User: What surface does this minibinder cover on its target, the transcriptional activator HlyU from Vibrionaceae?

Target sequence: MGLFSRLFGSSTATEPTVEPVEYKSFLIYPNSEPDGSQFRIAGKLTKEINGELKEHRFIRSDVISSKANADELMVSKAKVLIDQLGDSLFK

Starting binder: SNEELEKLEKRFEKLKKLLKLLKKIKKYSEGSELLKDLVDEAIYQAKEAMKNPSKYENVKKTIREIIIVGKKNKNFKKEDKKDIFKELEDLL

This is the structural model for those sequences.
Amino acid sequence: MGLFSRLFGSSTATEPTVEPVEYKSFLIYPNSEPDGSQFRIAGKLTKEINGELKEHRFIRSDVISSKANADELMVSKAKVLIDQLGDSLFK
Amino acid sequence: SNEELEKLEKRFEKLKKLLKLLKKIKKYSEGSELLKDLVDEAIYQAKEAMKNPSKYENVKKTIREIIIVGKKNKNFKKEDKKDIFKELEDLL
């Protein structure tokens, strides 16, 4: 239900957007970027720390022809980064 | 101005040194998909920053991640770890 919970009306947004994936108190926002006829895995990671919203731009060198597949791979790689770095992502 | 040009030249030289260092680190990254991904990303970003200096800050963020992840990587000899990651830190 994570990525699709917004499709069931849990949000006020009117645009189709990929819902964030919650992982270990981080929010993962996949939003892979066009690169020619392919998509570069990309997005952002956020976490609220001491009342402030911290953000980290996520991008990798991988390109994939399907945006949906690129976003899925982005989420997978983001979880590995979070496991290794935790809050150090925001330094 | 001469001051602005000197800053750009210094940044370009750092990027060239960084690319050499990243290729060296890449040799040790085979056992860690995360480190391999980060190194490949940093190489991509460094080449983009050589073309467009406004992208230089993207490179620095990825280098900080490489330092953290790379220091945990057991493929490096202890002495090589110290030298390689010290040199990376000096380029920030």
């Amino acid at each position: 239900m994570g990525l699709f919970s917004r499709l069931f009306g849990s949000s006020t947004a009117t645009e189709p957007t990929v819902e964030p994936v919650e992982y270990k108190s981080f929010l993962i926002y996949p939003n892979s970027e066009p690169d020619g006829s392919q998509f570069r895995i990309a997005g952002k990671l956020t976490k609220e720390i001491n009342g402030e919203l911290k953000e980290h731009r996520f991008i990798r060198s991988d390109v994939i022809s399907s945006k949906a597949n690129a976003d899925e791979l982005m989420v997978s790689k983001a979880k590995v980064l979070i496991d290794q770095l935790g809050d150090s992502l925001f330094k | 101005s001469n001051e602005e040009l000197e800053k750009l030249e210094k940044r370009f030289e750092k990027l060239k040194k960084l690319l050499k260092l990243l290729k060296k680190i890449k040799k040790y990254s085979e056992g860690s998909e995360l480190l391999k991904d980060l190194v490949d990303e940093a190489i991509y970003q460094a080449k983009e920053a050589m073309k467009n200096p406004s992208k230089y800050e993207n490179v620095k963020k990825t280098i900080r991640e490489i330092i953290i992840v790379g220091k945990k990587n057991k493929n490096f000899k202890k002495e090589d770890k110290k030298d390689i990651f010290k040199e990376l830190e000096d380029l920030l």

Expert: It covers a largely hydrophobic helical patch, including the target's Val80, Leu81, Gln84 and Leu85, and a more polar strand-and-loop region around Arg40 and His56 to Asp62. The binder's second and third helices make the contacts. All structures and binding outcomes here come from computation, not measurement.

User: The first design has three mutations in the binder's second helix: phenylalanine in place of Leu34, aspartate in place of Glu41 and lysine in place of Tyr44. How does it fare?

Expert: It is predicted to bind far more tightly and becomes the incumbent, the design to beat. Phe34 keeps leucine's contacts with the target's Val80, Leu81 and Gln84. Asp41 trades a salt bridge to the target's Arg60 for hydrogen bonds to Ser61, including its backbone, despite the like-charged Asp62 nearby. Position 44 moves from Arg40 to Ser61.

The pose shifts too: the binder's Gln45 meets Arg60 and Ser61, its Glu48 pairs with Arg40, and its Asp37 leaves both Asp62 and Lys77. No single mutation can take the credit.

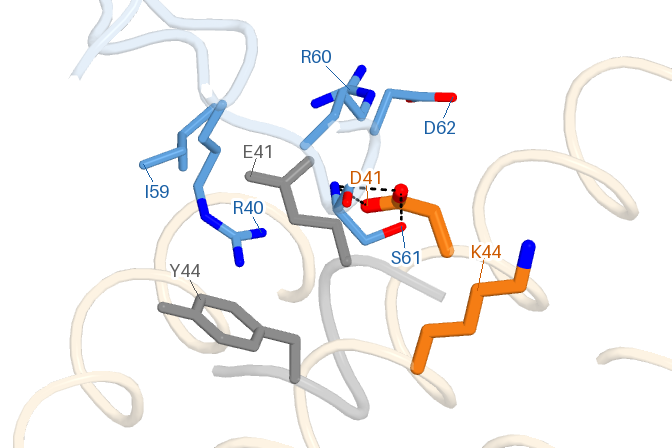
Aspartate replacing Glu41 and lysine replacing Tyr44 near the target's Arg40, Arg60 and Ser61, with old side chains gray, new ones orange and target residues blue. The close-ups each come from a single predicted structure, whose polar contacts are dashed; some don't hold up in repeat predictions, and the text doesn't count them.

User: What about giving that binder asparagine in place of Phe34, aspartate in place of Glu48 and lysine in place of Thr62?

Expert: Binding becomes much less likely, by the model, and the complex has no reliable pose. In the incumbent, Phe34 covers the helical patch, Glu48 reaches the target's Arg40, and Thr62 hydrogen-bonds to the backbone of its Ile59. A polar amide, a shorter acid and a long cation could each disturb those fits.

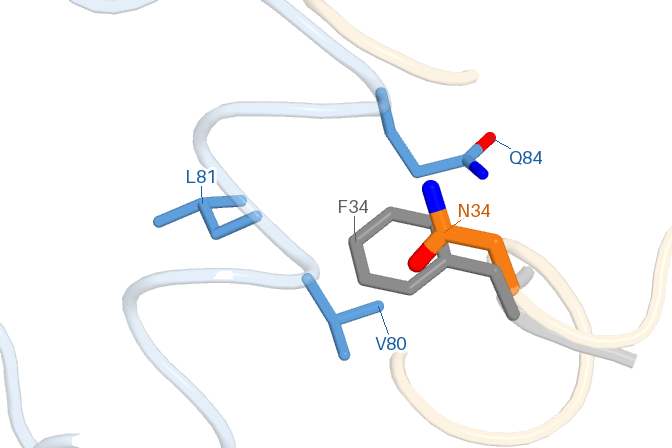
Asparagine replacing Phe34, laid onto the incumbent's pose beside the target's Val80, Leu81 and Gln84.

User: And valine in place of Gln45, lysine in place of Glu48 and, in the third helix, alanine in place of Lys72?

Expert: This design is predicted to bind much more weakly. Val45 only grazes the target's Ser61, and Ala72 loses lysine's hydrogen bond to Ser88. Lys48 pairs with the target's Asp35 instead of Arg40, while the binder's Lys55 loses its own bridge to Asp35. The new salt bridge therefore seems only to displace an old one.

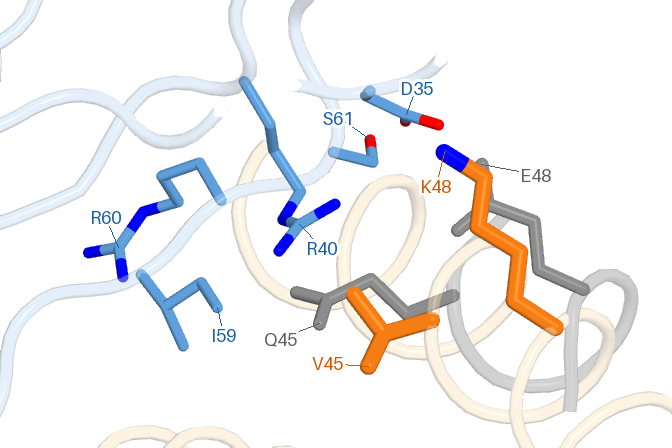
Valine replacing Gln45 and lysine replacing Glu48, with the target's Asp35, Arg40, Arg60 and Ser61.

User: Suppose it has methionine in place of Phe34, arginine in place of Lys55 and glutamine in place of Glu65?

Expert: By the model, it is far less likely to bind, and its placement is uncertain. Methionine stays hydrophobic and arginine stays positive, though both change shape. Glutamine removes the charge of Glu65, which in the incumbent bridges to the target's Arg60, hydrogen-bonds to His56 and rests against Leu81. That loss is one plausible cause.

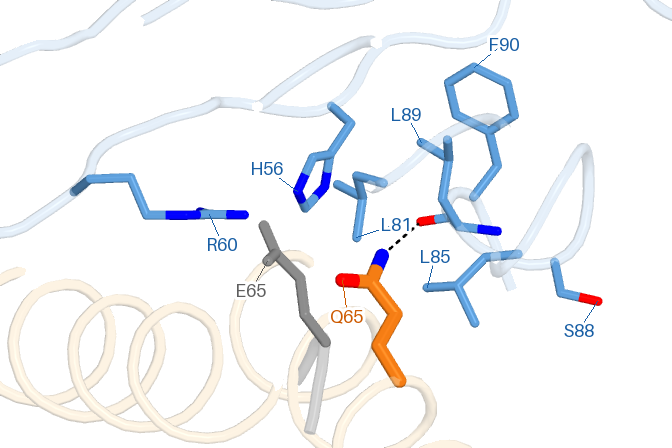
Glutamine replacing Glu65 among target residues including His56, Arg60 and Leu81.

User: How about phenylalanine in place of Leu38, serine in place of Glu48 and valine in place of Ile68?

Expert: The model rates this one much less likely to bind and cannot settle on a pose. Leu38 only brushes the target's Arg60 in the incumbent, while Ile68 lies against Leu85 and Ser88. Serine cannot reproduce Glu48's salt bridge to Arg40, but the bulkier ring at 38 or the smaller side chain at 68 might also contribute.

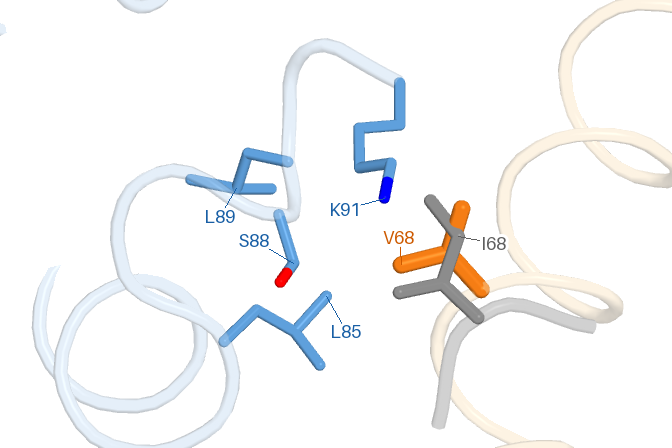
Valine replacing Ile68 beside the target's Leu85, Ser88, Leu89 and Lys91.

User: What happens with tyrosine in place of Lys44, arginine in place of Lys55 and glutamate in place of Thr62?

Expert: Predicted binding is far weaker. The restored tyrosine hydrogen-bonds to the target's Arg40, and Glu62 swaps the Ile59 backbone bond for a bridge to Arg60. However, Arg55 loses the pairing with Asp35, Glu48 loses Arg40, and Gln45 leaves Arg60 and Ser61. Several starting contacts return, including the binder's Asp37 near the target's Asp62 and Lys77, which suggests a slide back toward the original arrangement.

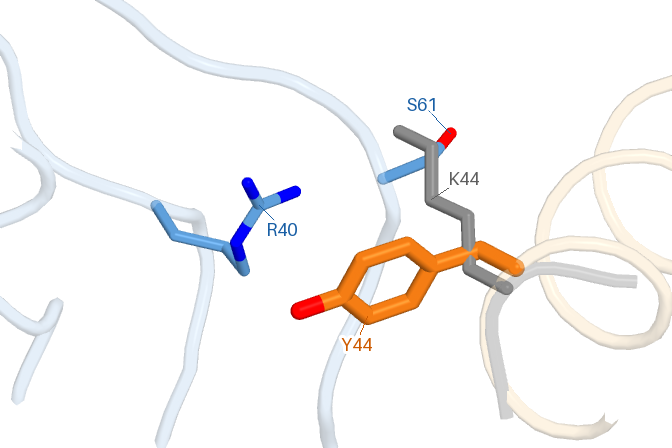
Tyrosine replacing Lys44 near the target's Arg40 and Ser61, with the old binder laid onto the new pose.

User: And alanine in place of Phe34, isoleucine in place of Leu38 and methionine in place of Glu48?

Expert: This design is far less likely to bind, by the model, with no dependable pose. Alanine is probably too small to cover the target's Val80, Leu81 and Gln84, and methionine offers Arg40 no charge. The peripheral change at 38 cannot be judged separately.

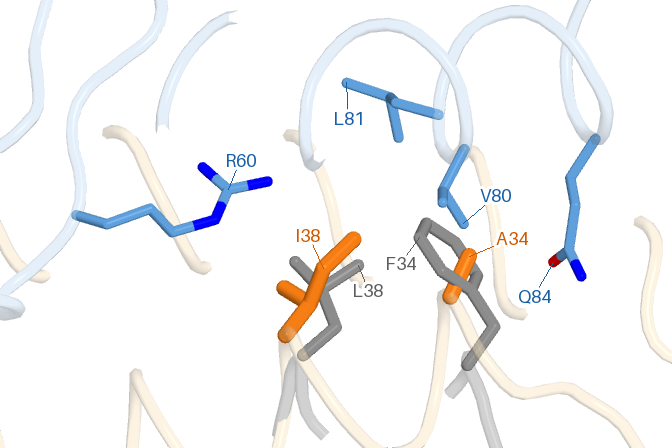
Alanine replacing Phe34 and isoleucine replacing Leu38, with the target's Arg60, Val80, Leu81 and Gln84.

User: What does arginine in place of Lys44 do alone?

Expert: It is predicted to bind about as tightly, so the incumbent stays. Lysine leans on the target's Ser61, whereas arginine hydrogen-bonds to it. An exposed hydrogen bond competes with water, which may explain why it adds nothing evident.

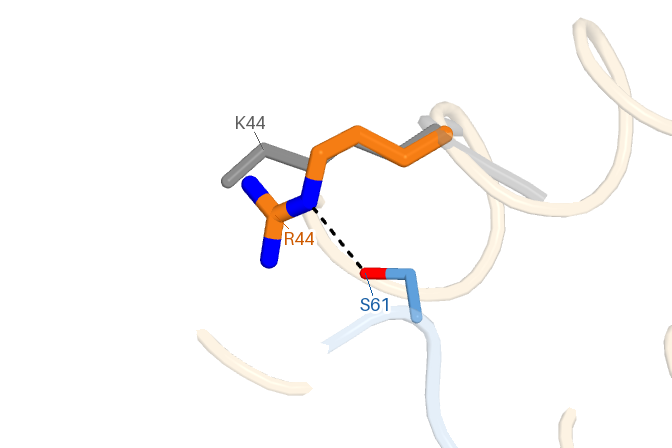
Arginine replacing Lys44 next to the target's Ser61.

User: How does the binder do with leucine in place of Gln45, isoleucine in place of Glu48 and glutamate in place of Lys55?

Expert: It is predicted to bind more weakly. Leu45 preserves the contacts with the target's Arg60 and Ser61, but Ile48 hardly reaches Arg40. Glu55 takes over that arginine and abandons Asp35. Apparently this does not make up for the original pairings of Glu48 and Lys55.

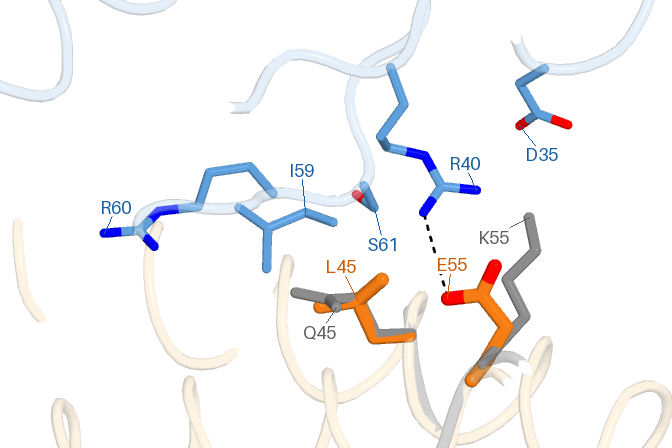
Leucine replacing Gln45 and glutamate replacing Lys55, with the target's Asp35, Arg40, Arg60 and Ser61.

User: What if glutamate in place of Lys55 comes with aspartate in place of Gln45 and valine in place of Thr62?

Expert: The prediction is much weaker binding. Asp45 and Glu55 both pair with the target's Arg40, leaving their former partners, and Glu48 loses its bridge. Valine lacks threonine's hydroxyl and loses the bond to the target's Ile59 backbone, while the binder's Asn58 also leaves Ile59. Gathering acids around one arginine seems a poor exchange for holding the strand.

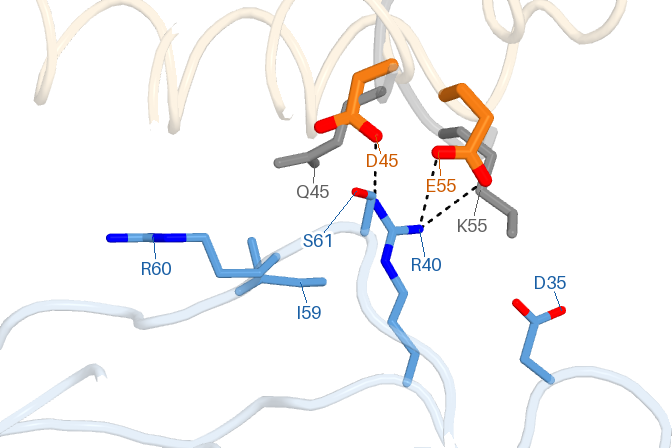
Aspartate replacing Gln45 and glutamate replacing Lys55, with the target's Asp35, Arg40, Ile59 and Arg60.

User: What about just isoleucine in place of Glu65?

Expert: That mutation alone makes binding far less likely, by the model, and leaves the pose unresolved. Isoleucine might suit the target's Leu81, but it can neither hydrogen-bond to His56 nor pair with Arg60. The position appears to need its carboxylate, which also fits the earlier design containing glutamine there.

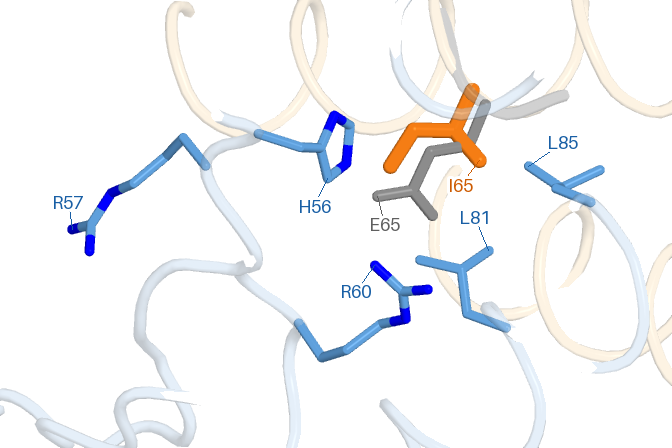
Isoleucine replacing Glu65, laid onto the incumbent's pose near the target's His56, Arg60 and Leu81.

User: And valine in place of Ile68, this time by itself?

Expert: Predicted binding is essentially unchanged, and the incumbent stands. Valine is one carbon smaller but still meets the target's Leu85 and Ser88. The earlier setback involving this mutation therefore probably owes more to the changes at 38 and 48.

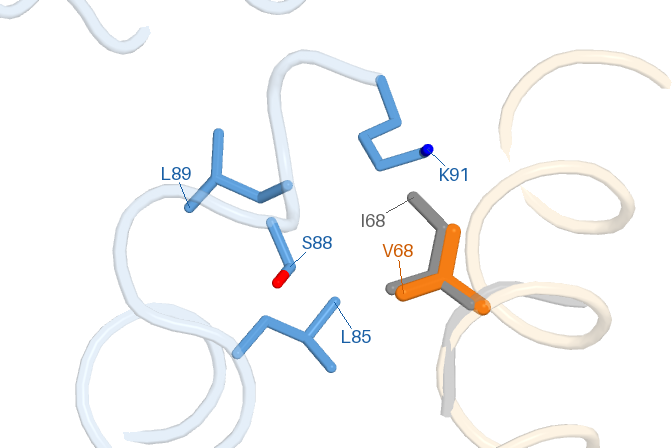
Valine replacing Ile68 near the target's Leu85, Ser88 and Leu89.

User: What comes of serine in place of Phe34, leucine in place of Gln45 and tyrosine in place of Glu48?

Expert: The design is much less likely to bind, by the model, which finds no convincing pose. Serine removes the hydrophobic bulk facing the target's Val80 and Leu81, and tyrosine removes the charge facing Arg40. Both are likelier causes than Leu45, which keeps its contacts in an earlier design.

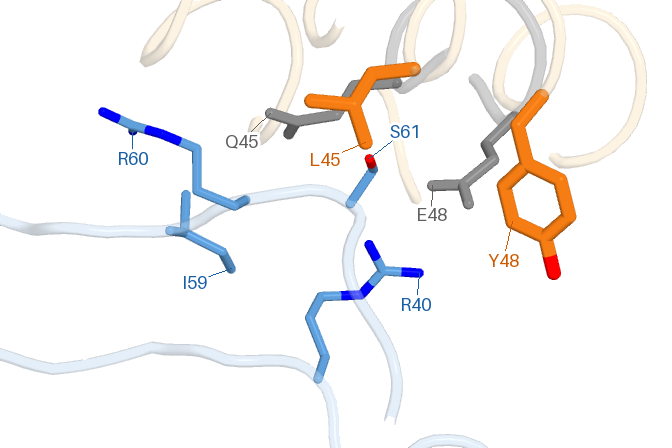
Leucine replacing Gln45 and tyrosine replacing Glu48, laid onto the incumbent's pose by the target's Arg40, Arg60 and Ser61.

User: How about glutamate in place of Lys61, in the binder's third helix?

Expert: This design is predicted to bind more tightly and becomes the incumbent. Lysine lies against the target's Arg57; glutamate keeps that contact and adds Ile59, while the binder's Asn58 gains a hydrogen bond to Arg57. Replacing a positive charge beside an arginine plausibly relieves repulsion, although no salt bridge appears.

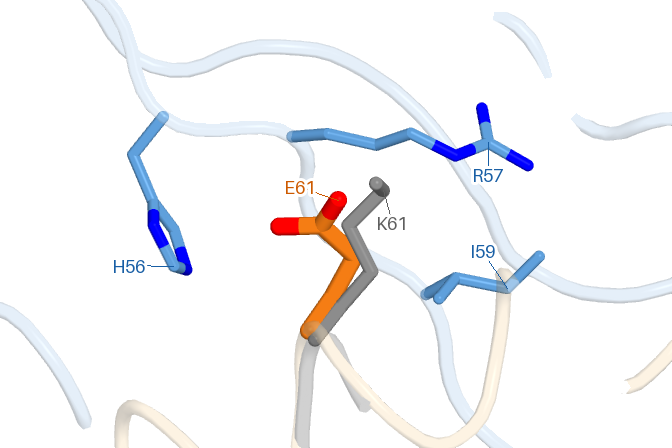
Glutamate replacing Lys61 beside the target's His56, Arg57 and Ile59.

User: With Glu61 retained, what about lysine in place of Glu6, glutamine in place of Lys36 and leucine in place of Gln45?

Expert: It is predicted to bind about equally well, so none is kept. Position 6, in the first helix, and position 36, in the second, make no lasting target contact either way. Leu45 meets the target's Arg60 and Ser61 as glutamine does, suggesting that the amide is dispensable. The binder's Glu48 also comes near the like-charged Asp35, without evident net cost.

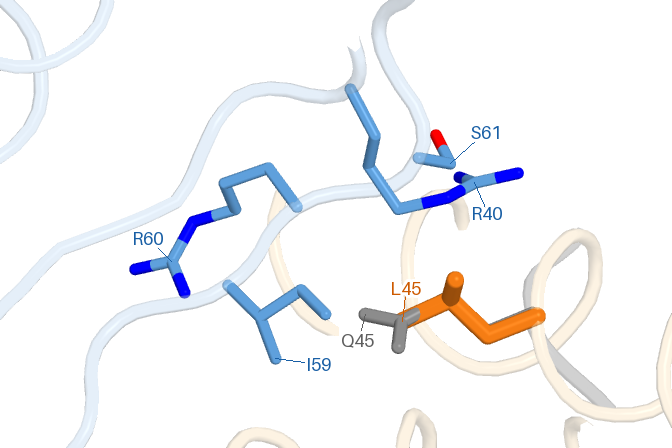
Leucine replacing Gln45, with the target's Arg40, Ile59, Arg60 and Ser61.

User: And isoleucine in place of Phe12, in the first helix?

Expert: The design is about as likely to bind, by the model, and the incumbent remains. Neither side chain engages the target steadily, so the interface probably feels little of this hydrophobic swap.

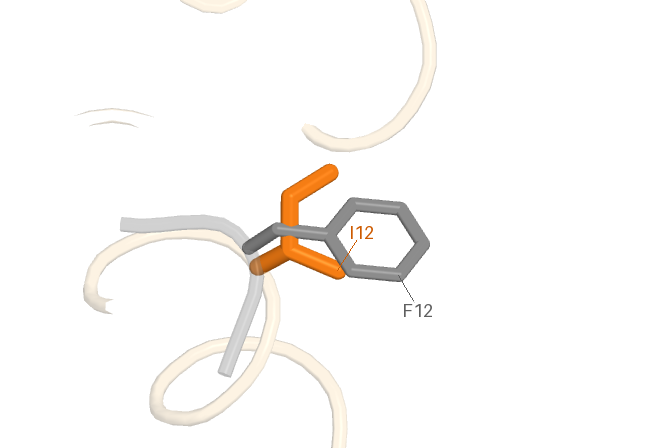
Isoleucine replacing Phe12, with no target residue close enough to be drawn.

User: What does threonine in place of Lys44 do?

Expert: Predicted binding again stays about level, and Lys44 is retained. Threonine touches the target's Ser61 just as lysine does, so neither length nor positive charge seems necessary here.

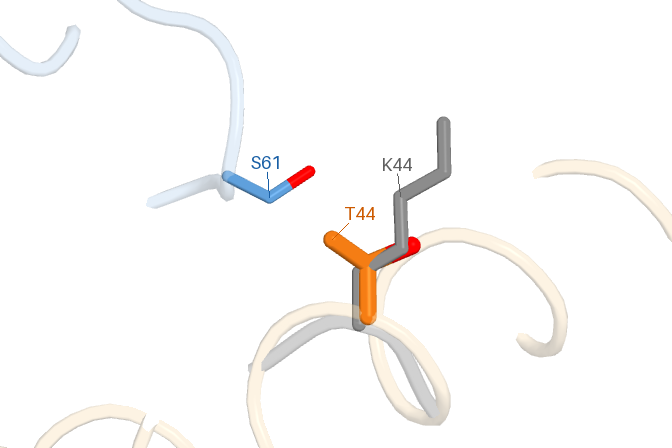
Threonine replacing Lys44 next to the target's Ser61.

User: Which design is best overall?

Expert: The incumbent carrying Phe34, Asp41, Lys44 and Glu61. It is predicted to bind far more tightly than the starting binder, with a confidently modelled interface.

Final binder: SNEELEKLEKRFEKLKKLLKLLKKIKKYSEGSEFLKDLVDDAIKQAKEAMKNPSKYENVKETIREIIIVGKKNKNFKKEDKKDIFKELEDLL

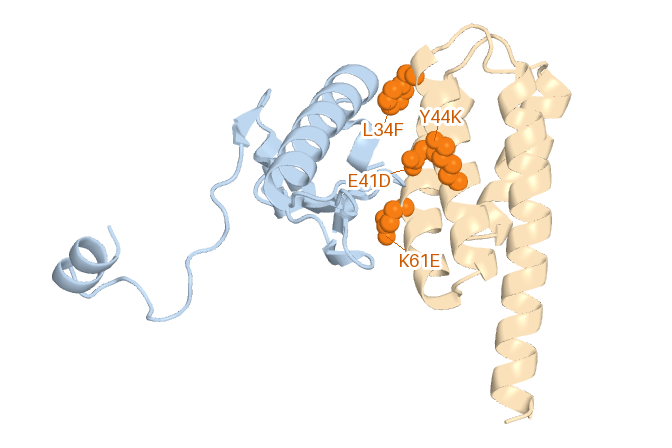
The final complex, with the target pale blue, the binder pale orange and side chains that differ from the start as orange spheres.

User: So what does this target want from a binder?

Expert: On the helical patch, the predictions favor hydrophobic cover: Phe34 against the target's Val80, Leu81 and Gln84, and Ile68 and Val69 against Leu85, with valine also accepted at 68. Lys72 adds a hydrogen bond to Ser88.

Along the strands and loop, they favor well-placed polar groups. The clearest single-mutation evidence supports glutamate at 65, facing the target's His56 and Arg60, and glutamate over lysine at 61, beside Arg57. They also support keeping Asp41 by the target's Ser61, Glu48 by Arg40, Lys55 by Asp35, Asn58 by Arg57 and Thr62 by the Ile59 backbone, though none is tested alone. Position 44 accepts lysine, arginine or threonine, and 45 accepts glutamine or leucine.

The predictions argue against a hydrophobic residue at 65 and, from combined mutations only, against small or polar residues at 34, tyrosine at 44, losing Glu48, and new salt bridges that displace existing ones.